# Design review: a 70-residue minibinder against OLC1v1023751C1

The residue that gives this site its character is a phenylalanine in a target loop, sitting directly after a short acidic stretch that ends in a glycine. A binder here has to satisfy two different neighbors at once: a greasy aromatic ring and a cluster of negative charge. The target is OLC1v1023751C1, a protein from Rubiaceae, and the sequence used may be only one domain of it.

Everything below, structures and outcomes alike, was computed by a structural model; the effects are plausible, but none has been measured.

Target sequence: MEYKRGDRVEVIDSEEGFEGSYYGAVIVTKLNGDEYIVTYDTLLKEDLSGPLREVVEADNLRPKPPPPEGDQPTRYRLYQSVDVFHNDGWWVGRIIGKIGSVYNVFFDSTQEELPYGVEALRIHQDWVDGTWVTPAVKKLEIKS

Starting binder sequence: MSEERIRELAERMLGLEKAFERGLRRSGLPPAEELSLEEQAEAYGRIFPMFAQYSVEELVEVIREAARRR

Predicted starting complex, target first:
């Protein structure tokens, strides 16, 4: 897939510690090869002069996920894969419970459970060979 | 917070040192060695969801333990 200037994308962060995170950005331009310059929505340059810009390989980009049909969901199912908005990025987790209006979200990468309100959540979708795929609901896999 | 939990979190923090420095740069913050322990603790909670549930005081204890293990 080829991105164009102004396309809304997410940077897939694969560095240790950031696995399962997505950071919103906009395509500035394509470079030679499969690289692009992006401007991040919220991350900043070190000198605080403005939004961070980076050269990112196409393999570390995906389009911004489409919104779900209709409005954002008001409820999520047990074991549904979700993304949690934390500070500047989306982090993949899975619903493991709900108490009142607060969901308990489990993060496979850290094996931690954290509480989030519905406003911090979105349905998790994978970008696979040019197609959006919603993961099937399945039980947690506990890393031994 | 129990001693066992502090040790567990410190071990995770050691594994995140490079990621933490990257997170500081991307947040417009100085390197960890230029921050107070309290400032480092605050940054950990902002950068990584897993640390957001802990107080600054709790995370300072974890940072001190990580330093001992280093």
């Amino acid at each position: 897939m080829e991105y164009k200037r102004g396309d809304r994308v997410e940077v897939i962060d694969s560095e240790e510690g950031f696995e399962g995170s997505y950071y919103g950005a906009v395509i500035v331009t394509k470079l030679n090869g499969d690289e692009y310059i992006v401007t991040y929505d919220t991350l900043l340059k070190e000198d605080l002069s403005g939004p961070l810009r980076e050269v990112v390989e196409a393999d570390n980009l995906r389009p911004k996920p489409p919104p779900p049909e209709g409005d954002q969901p008001t409820r999520y199912r047990l074991y549904q894969s979700v993304d949690v908005f934390h500070n500047d990025g989306w982090w993949v987790g899975r619903i493991i419970g709900k108490i009142g209006s607060v969901y308990n979200v489990f993060f496979d990468s850290t094996q931690e459970e954290l509480p989030y309100g519905v406003e911090a959540l979105r349905i998790h979708q994978d970008w696979v060979d040019g197609t959006w795929v919603t993961p099937a609901v399945k039980k947690l896999e506990i890393k031994s | 917070m129990s001693e066992e939990r502090i040790r567990e979190l410190a071990e995770r923090m050691l594994g995140l040192e490079k990621a933490f420095e990257r997170g500081l740069r991307r947040s417009g913050l100085p390197p960890a060695e230029e921050l107070s322990l309290e400032e480092q603790a605050e940054a950990y909670g902002r950068i990584f969801p897993m640390f957001a549930q802990y107080s600054v005081e709790e995370l300072v204890e974890v940072i001190r333990e990580a330093a001992r293990r280093r």

On the target, the phenylalanine is F18, and the acids near it are D13, E15 and E16. Further along the site lie H86, N87, D88 and W91, then T110, E112 and L114. The starting binder met this surface with its first helix and with the end of its second helix plus the loop that follows. From helix 1, the binder's R5 and R12 formed salt bridges with E112, R22 with D13 and E15, and R26 with D13. The binder's A19, I47 and F48 lay against F18, P49 sat against H86 and W91, M50 met T110, and Q53 hydrogen-bonded to E112 while resting on L114.

In each trial, one mutation was made in the best design so far, called the baseline here, and the result was compared with it.

## Trial 1: R46I

The R46I change was predicted to hurt binding. Position 46 is near the end of the binder's helix 2, where the backbone of R46 hydrogen-bonded to the target's N87. The model gave no dependable placement for I46, so its new contacts are unknown. The old contact came from the backbone, which the mutation leaves in place, so it does not explain the loss. The baseline kept R46.

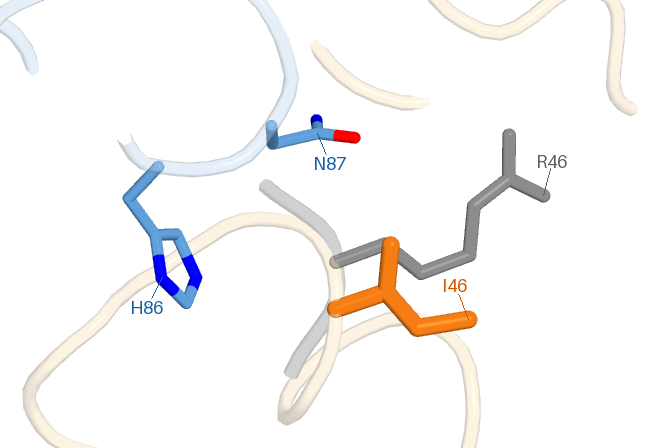
Close-up of R46I near target residues H86 and N87, with the old side chain in gray, the new one in orange and the target's residues in blue. Throughout, dashed lines are the polar contacts of just the one model drawn; the text counts only contacts that most of the models share.

## Trial 2: R26Q

Introduced into the baseline, R26Q produced a predicted loss in binding to the target. R26 sits late in helix 1. Its side chain formed a salt bridge with the target's D13 and lay against L43 and L52, while its backbone paired with that of L44. Q26 could not be placed reliably. Glutamine is polar but uncharged, so the likely cost was the charge attraction to D13. R26 stayed.

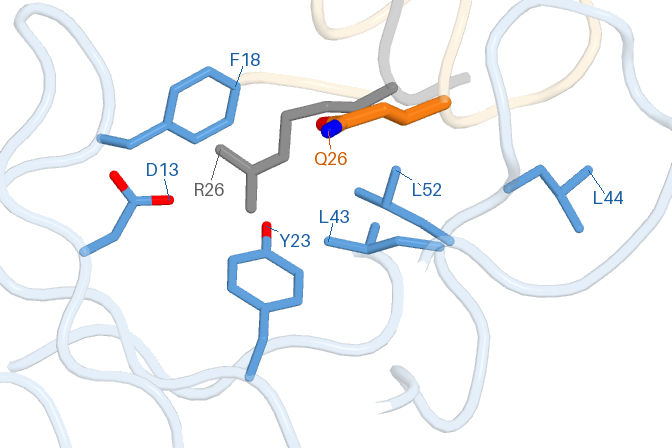
Close-up of R26Q with target residues D13, F18, Y23, L43, L44 and L52.

## Trial 3: R26M

Were R26M adopted, the model expected the target to be held more weakly. The starting point was the same arginine, bridged to D13 and touching the leucines L43 and L52. Methionine is long and greasy, which might seem suited to those leucines, but it carries no charge to offer D13. That is the probable reason for the loss, though the model left M26 without a clear position. The baseline was unchanged.

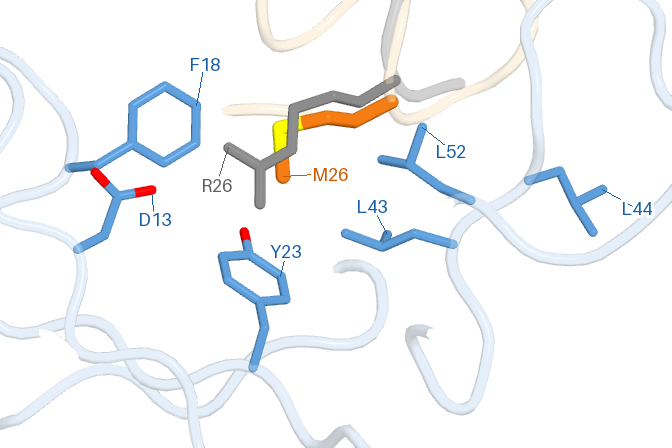
Close-up of R26M with target residues D13, F18, Y23, L43, L44 and L52.

## Trial 4: P49L

Predicted binding by the P49L variant trailed that of the baseline by a wide margin. P49 lies in the loop after helix 2, where it rested against the target's H86 and W91. Leucine is also nonpolar, so a loss of greasy character is a poor explanation. Proline's ring stiffens the backbone and leucine has no such ring, which may be what mattered. No trustworthy pose emerged for L49, and P49 was retained.

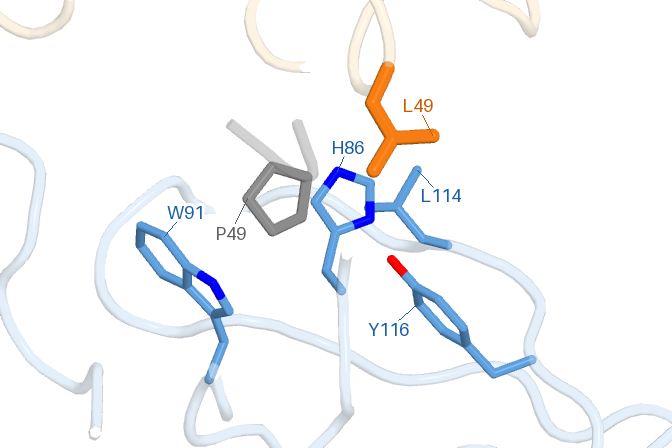
Close-up of P49L, the variant laid onto the earlier design's pose, with target residues H86, W91, L114 and Y116.

## Trial 5: F48K

The F48K change was predicted to hurt binding badly. F48, the first residue of the loop after helix 2, set its aromatic ring against the target's F18. Lysine brings a positive charge that could in principle appeal to the nearby acids, but it gives up the ring. The likeliest reading is that a charged chain is a poor partner for F18. Where K48 would sit remained unresolved, and the baseline kept F48.

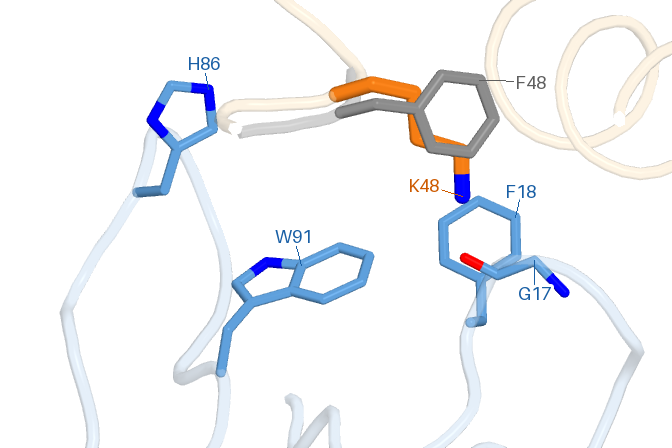
Close-up of F48K, the variant laid onto the earlier design's pose, with target residues G17, F18, H86 and W91.

## Trial 6: R22Q

Introduced into the baseline, R22Q produced a predicted loss in binding to the target. R22 is on helix 1, one turn before R26, and it formed salt bridges with both D13 and E15 of the target while lying along E15. Glutamine keeps some length and polarity but not the charge, and losing that charge beside two acids probably accounts for the result. The model was unsure of Q22's position. R22 was kept.

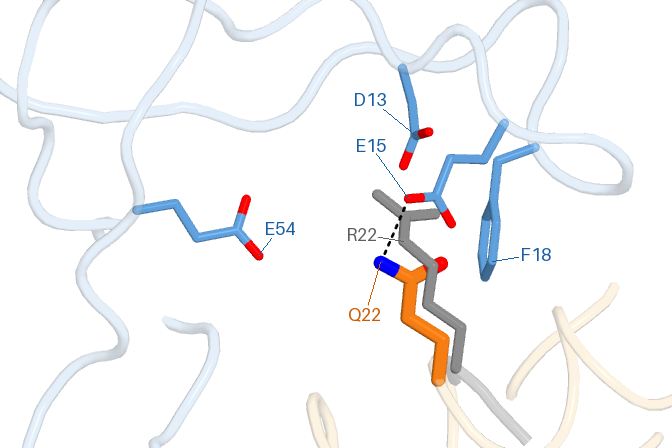
Close-up of R22Q with target residues D13, E15, F18 and E54.

## Trial 7: R46S

Were R46S adopted, the target would, by prediction, be held more weakly. This trial returned to the end of helix 2, where the backbone of R46 hydrogen-bonded to the target's N87. Serine is small and polar, unlike the bulky, greasy isoleucine of trial 1, yet it too fell short. S46 had no settled placement, and the earlier contact, made by the backbone, does not show why the side chain mattered. The baseline still carried R46.

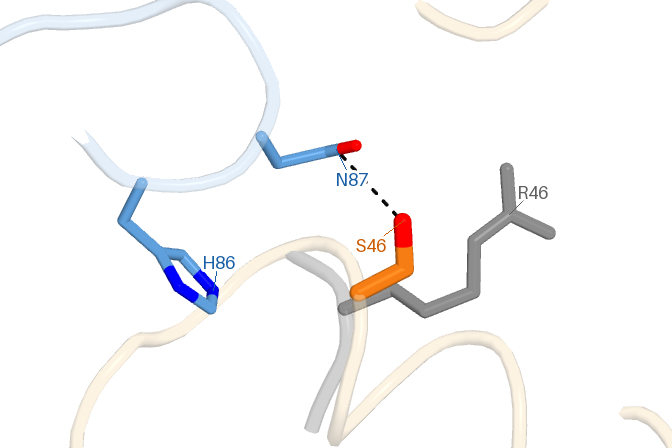
Close-up of R46S with target residues H86 and N87.

## Trial 8: M50W

Predicted binding by the M50W variant surpassed that of the baseline. M50, in the loop after helix 2, had touched only the target's T110. W50 reached T110, W91 and E112. Elsewhere, the binder's unchanged R46 now lay against N87 and formed a salt bridge with D88. A broad aromatic side chain next to W91 is a reasonable source of the gain, though the new R46 contacts may have contributed. W50 was carried forward into the baseline.

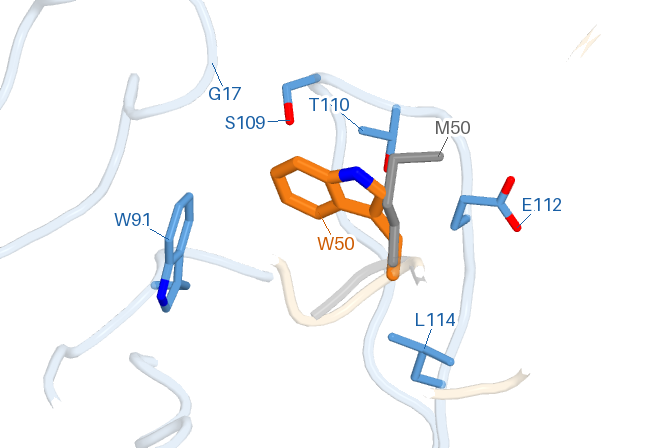
Close-up of M50W with target residues G17, W91, S109, T110, E112 and L114.

## Trial 9: P49R

The P49R change was predicted to hurt binding severely. The binder's P49 still sat against H86 and W91 of the target, next to the new W50. Arginine is long, flexible and charged, whereas leucine in trial 4 was nonpolar, and both did very poorly. What the two share is the absence of proline's stiffening ring, so the same inference holds. R49 could not be positioned with any assurance, and P49 stayed.

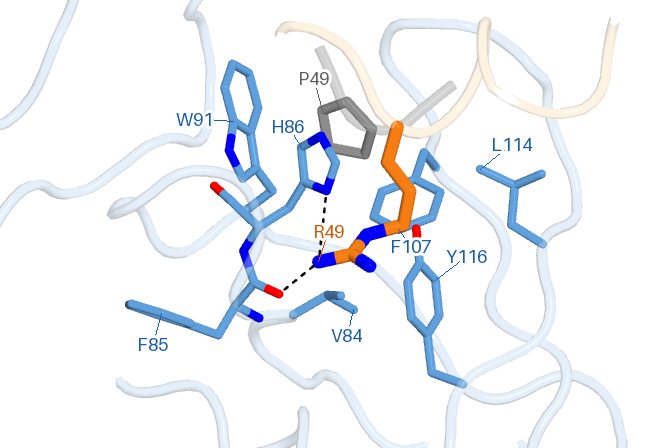
Close-up of P49R with target residues V84, F85, H86, W91, F107, L114 and Y116.

## Trial 10: W50Y

Introduced into the baseline, W50Y produced a large predicted loss in binding to the target. W50 had been touching W91, T110 and E112. Tyrosine is aromatic too, but smaller, and it carries a hydroxyl. The result suggests that an aromatic ring alone is not enough here and that tryptophan's greater size counts. The pose of Y50 was too uncertain to show which contacts survived. W50 remained in the baseline.

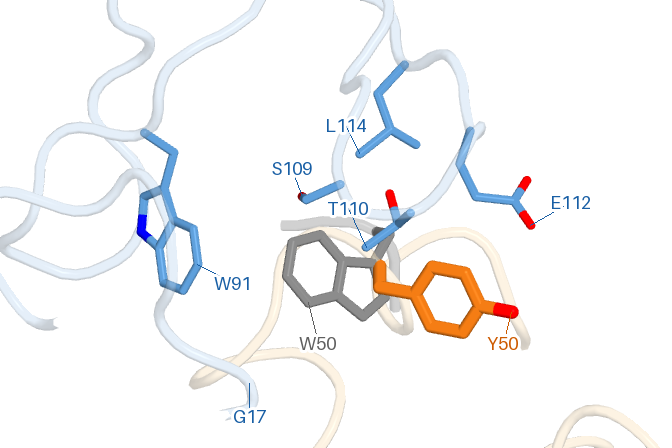
Close-up of W50Y with target residues G17, W91, S109, T110, E112 and L114.

## Trial 11: W50V

Were W50V adopted, the model expected the target to be held far more weakly. This variant could be placed: V50 still met the target's T110 and E112 but no longer touched W91. The salt bridge between the binder's R22 and E15 also disappeared. Valine is much smaller than tryptophan and has no ring, so the lost contact with W91 is the most direct explanation. The baseline kept W50.

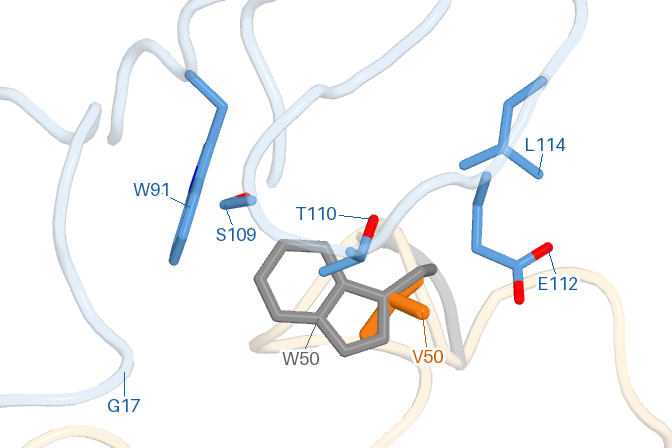
Close-up of W50V with target residues G17, W91, S109, T110, E112 and L114.

## Trial 12: A19P

Predicted binding by the A19P variant trailed that of the baseline. A19 lies in the middle of helix 1, where its small side chain met the target's F18. P19 touched more of the loop, reaching E16 and G17 as well as F18, so the contacts alone would not have foretold a loss. Proline generally fits poorly inside a helix, and that probably outweighed the added contact. A19 was retained.

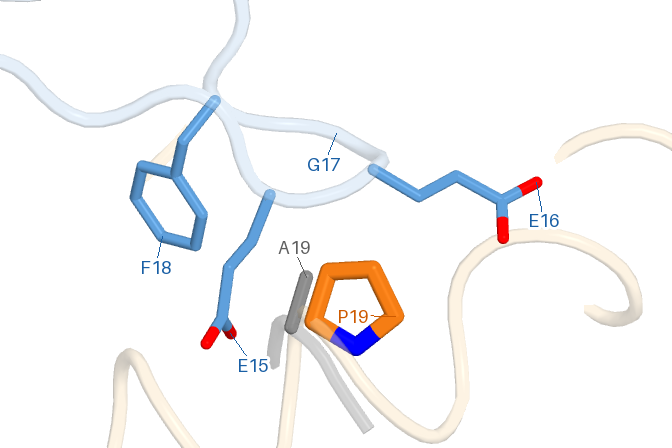
Close-up of A19P with target residues E15, E16, G17 and F18.

## Trial 13: G15K

The G15K change was predicted to be neutral for binding. G15 is on helix 1 and came only marginally close to the target's E16. K15 did no better, despite carrying a charge opposite to that of E16. The binder's R26 gained a hydrogen bond to Y40, with no overall benefit predicted. The mutation was not carried forward.

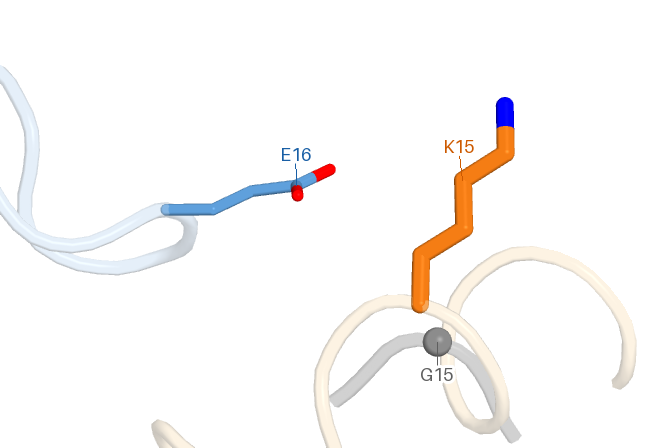
Close-up of G15K with target residue E16.

## Trial 14: L16R

Introduced into the baseline, L16R produced a predicted loss in binding to the target. L16, on helix 1, by now had only a light contact with the target's G17; R16 had an equally light one with S109 and T110. Other changes pointed both ways. R26 gained a hydrogen bond to Y40 and W50 met F107, but the salt bridges from R22 to E15 and from R46 to D88 were lost. Those two losses may explain the result. The baseline kept L16.

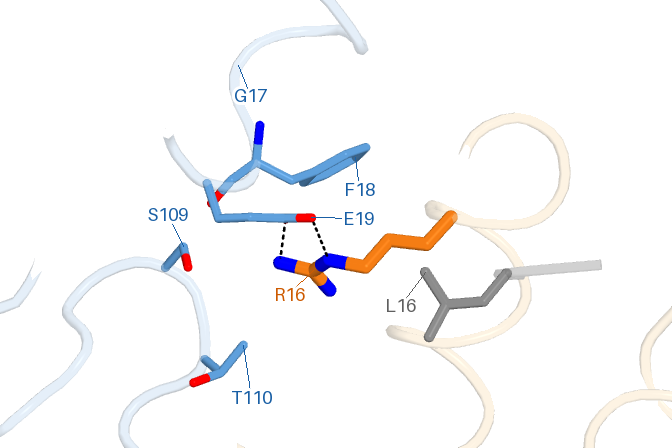
Close-up of L16R with target residues G17, F18, E19, S109 and T110.

## Trial 15: R26Y

Were R26Y adopted, the target would, by prediction, be held far more weakly. In this baseline R26 bridged to the target's D13, touched Y23, L43 and L52, and paired its backbone with that of L44. Tyrosine offers a ring and a hydroxyl but no positive charge, the same lack as in glutamine and methionine. That lack remains the simplest explanation for all three losses. Y26 had no reliable placement, and R26 stayed.

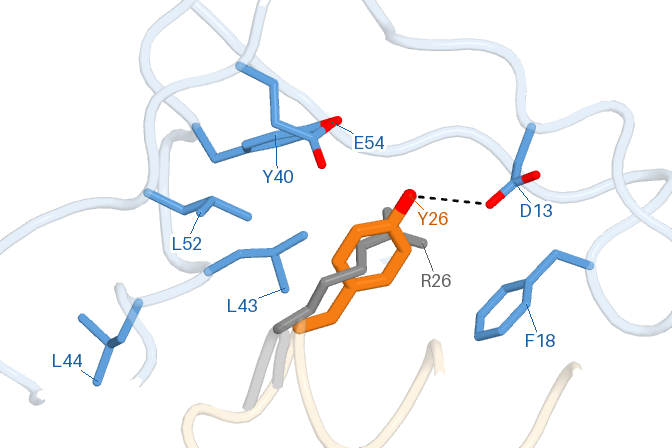
Close-up of R26Y with target residues D13, F18, Y40, L43, L44, L52 and E54.

## Trial 16: R46Y

Predicted binding by the R46Y variant surpassed that of the baseline. R46 had hydrogen-bonded through its backbone to H86 and N87, lain against N87 and formed a salt bridge with D88. Y46 kept the backbone bonds and the N87 contact, and it replaced the salt bridge with a hydrogen bond to D88 and contact along that residue. The R22 bridge to E15 was lost. Tyrosine is both bulky and polar, whereas isoleucine lacked polarity and serine lacked bulk, which may be why it alone improved on arginine. Y46 joined W50 in the baseline.

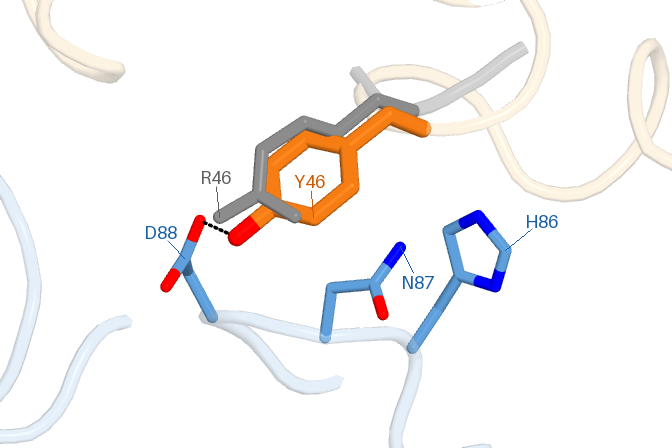
Close-up of R46Y with target residues H86, N87 and D88.

## Trial 17: I47V

The I47V change was predicted to hurt binding. I47 is at the end of helix 2 and lay against the target's F18, as V47 also did. The list of contacts was therefore the same before and after. Valine is slightly smaller than isoleucine, so it probably covered F18 less fully. I47 was kept.

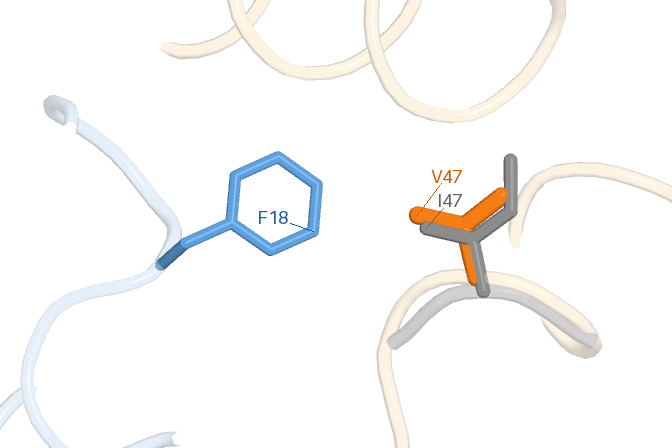
Close-up of I47V with target residue F18.

## Trial 18: S27R

Introduced into the baseline, S27R produced a predicted gain in binding to the target. S27, near the end of helix 1, had only grazed L44 and D88. R27 lay against L43 and formed a salt bridge with D88. Its neighbor R26 gained a hydrogen bond to Y40 and a salt bridge with E54 but gave up L43, and Y46 lost its contacts with D88. A positive charge beside D88 is the likely benefit, though the shifts around it cannot be separated out. R27 was carried forward.

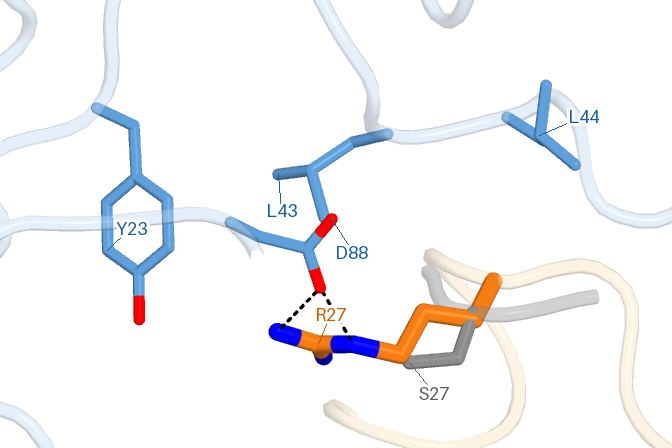
Close-up of S27R with target residues Y23, L43, L44 and D88.

## Trial 19: L9A

Were L9A adopted, the model expected the target to be held about equally tightly. L9, early in helix 1, had been only at the margin of the target's E112, and A9 made no lasting contact at all. The salt bridge between the binder's R5 and E112 was also lost, yet no net cost was predicted. The contacts do not explain why. The baseline kept L9.

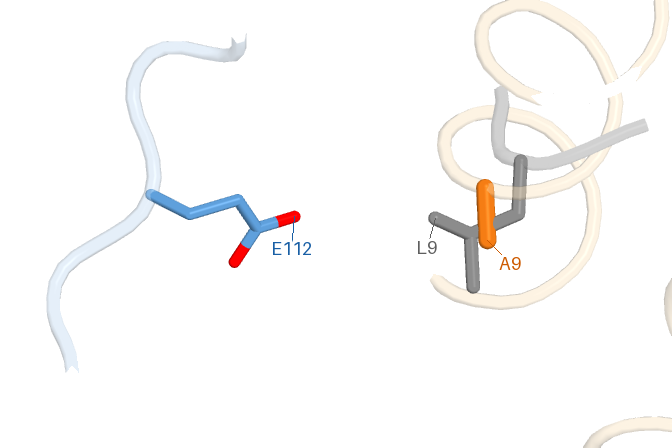
Close-up of L9A with target residue E112.

## The resulting design

The best design overall was the baseline left by trial 18, which combined M50W, R46Y and S27R. It was predicted to bind far better than the starting design.

Final binder sequence: MSEERIRELAERMLGLEKAFERGLRRRGLPPAEELSLEEQAEAYGYIFPWFAQYSVEELVEVIREAARRR

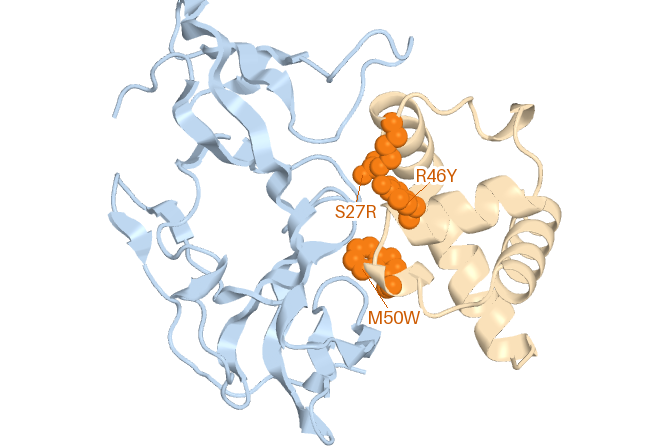
The whole final complex, with the target in pale blue, the binder in pale orange and the side chains that differ from the start shown as orange spheres.

## What this target wants from a binder

The predictions favor positive charge on the face of helix 1 that meets the acidic loop. At position 26, arginine was preferred to glutamine, methionine and tyrosine, and at 22 it was preferred to glutamine. Keeping the charge near D13 looks more important than keeping every salt bridge, since R22 lost its bridge to E15 in a trial that improved the prediction. At 27, arginine was favored over serine, probably through D88, although neighboring contacts moved too.

Around F18, the predictions favor well-fitted nonpolar side chains: phenylalanine rather than lysine at 48, and isoleucine rather than the slightly smaller valine at 47. At 19, alanine suits the helix better than proline does.

The loop after helix 2 was the least tolerant stretch. Proline at 49 was strongly preferred to leucine and arginine, and tryptophan at 50 was preferred to methionine, tyrosine and valine, with W91 its likely key partner. At 46, tyrosine did best, ahead of arginine, with isoleucine and serine falling below arginine in the earlier background.

Positions 9 and 15 look permissive for the single changes tried, while arginine at 16 is best avoided. The binder's R5, R12 and Q53 all contact E112 but were never mutated, so their importance remains an open question.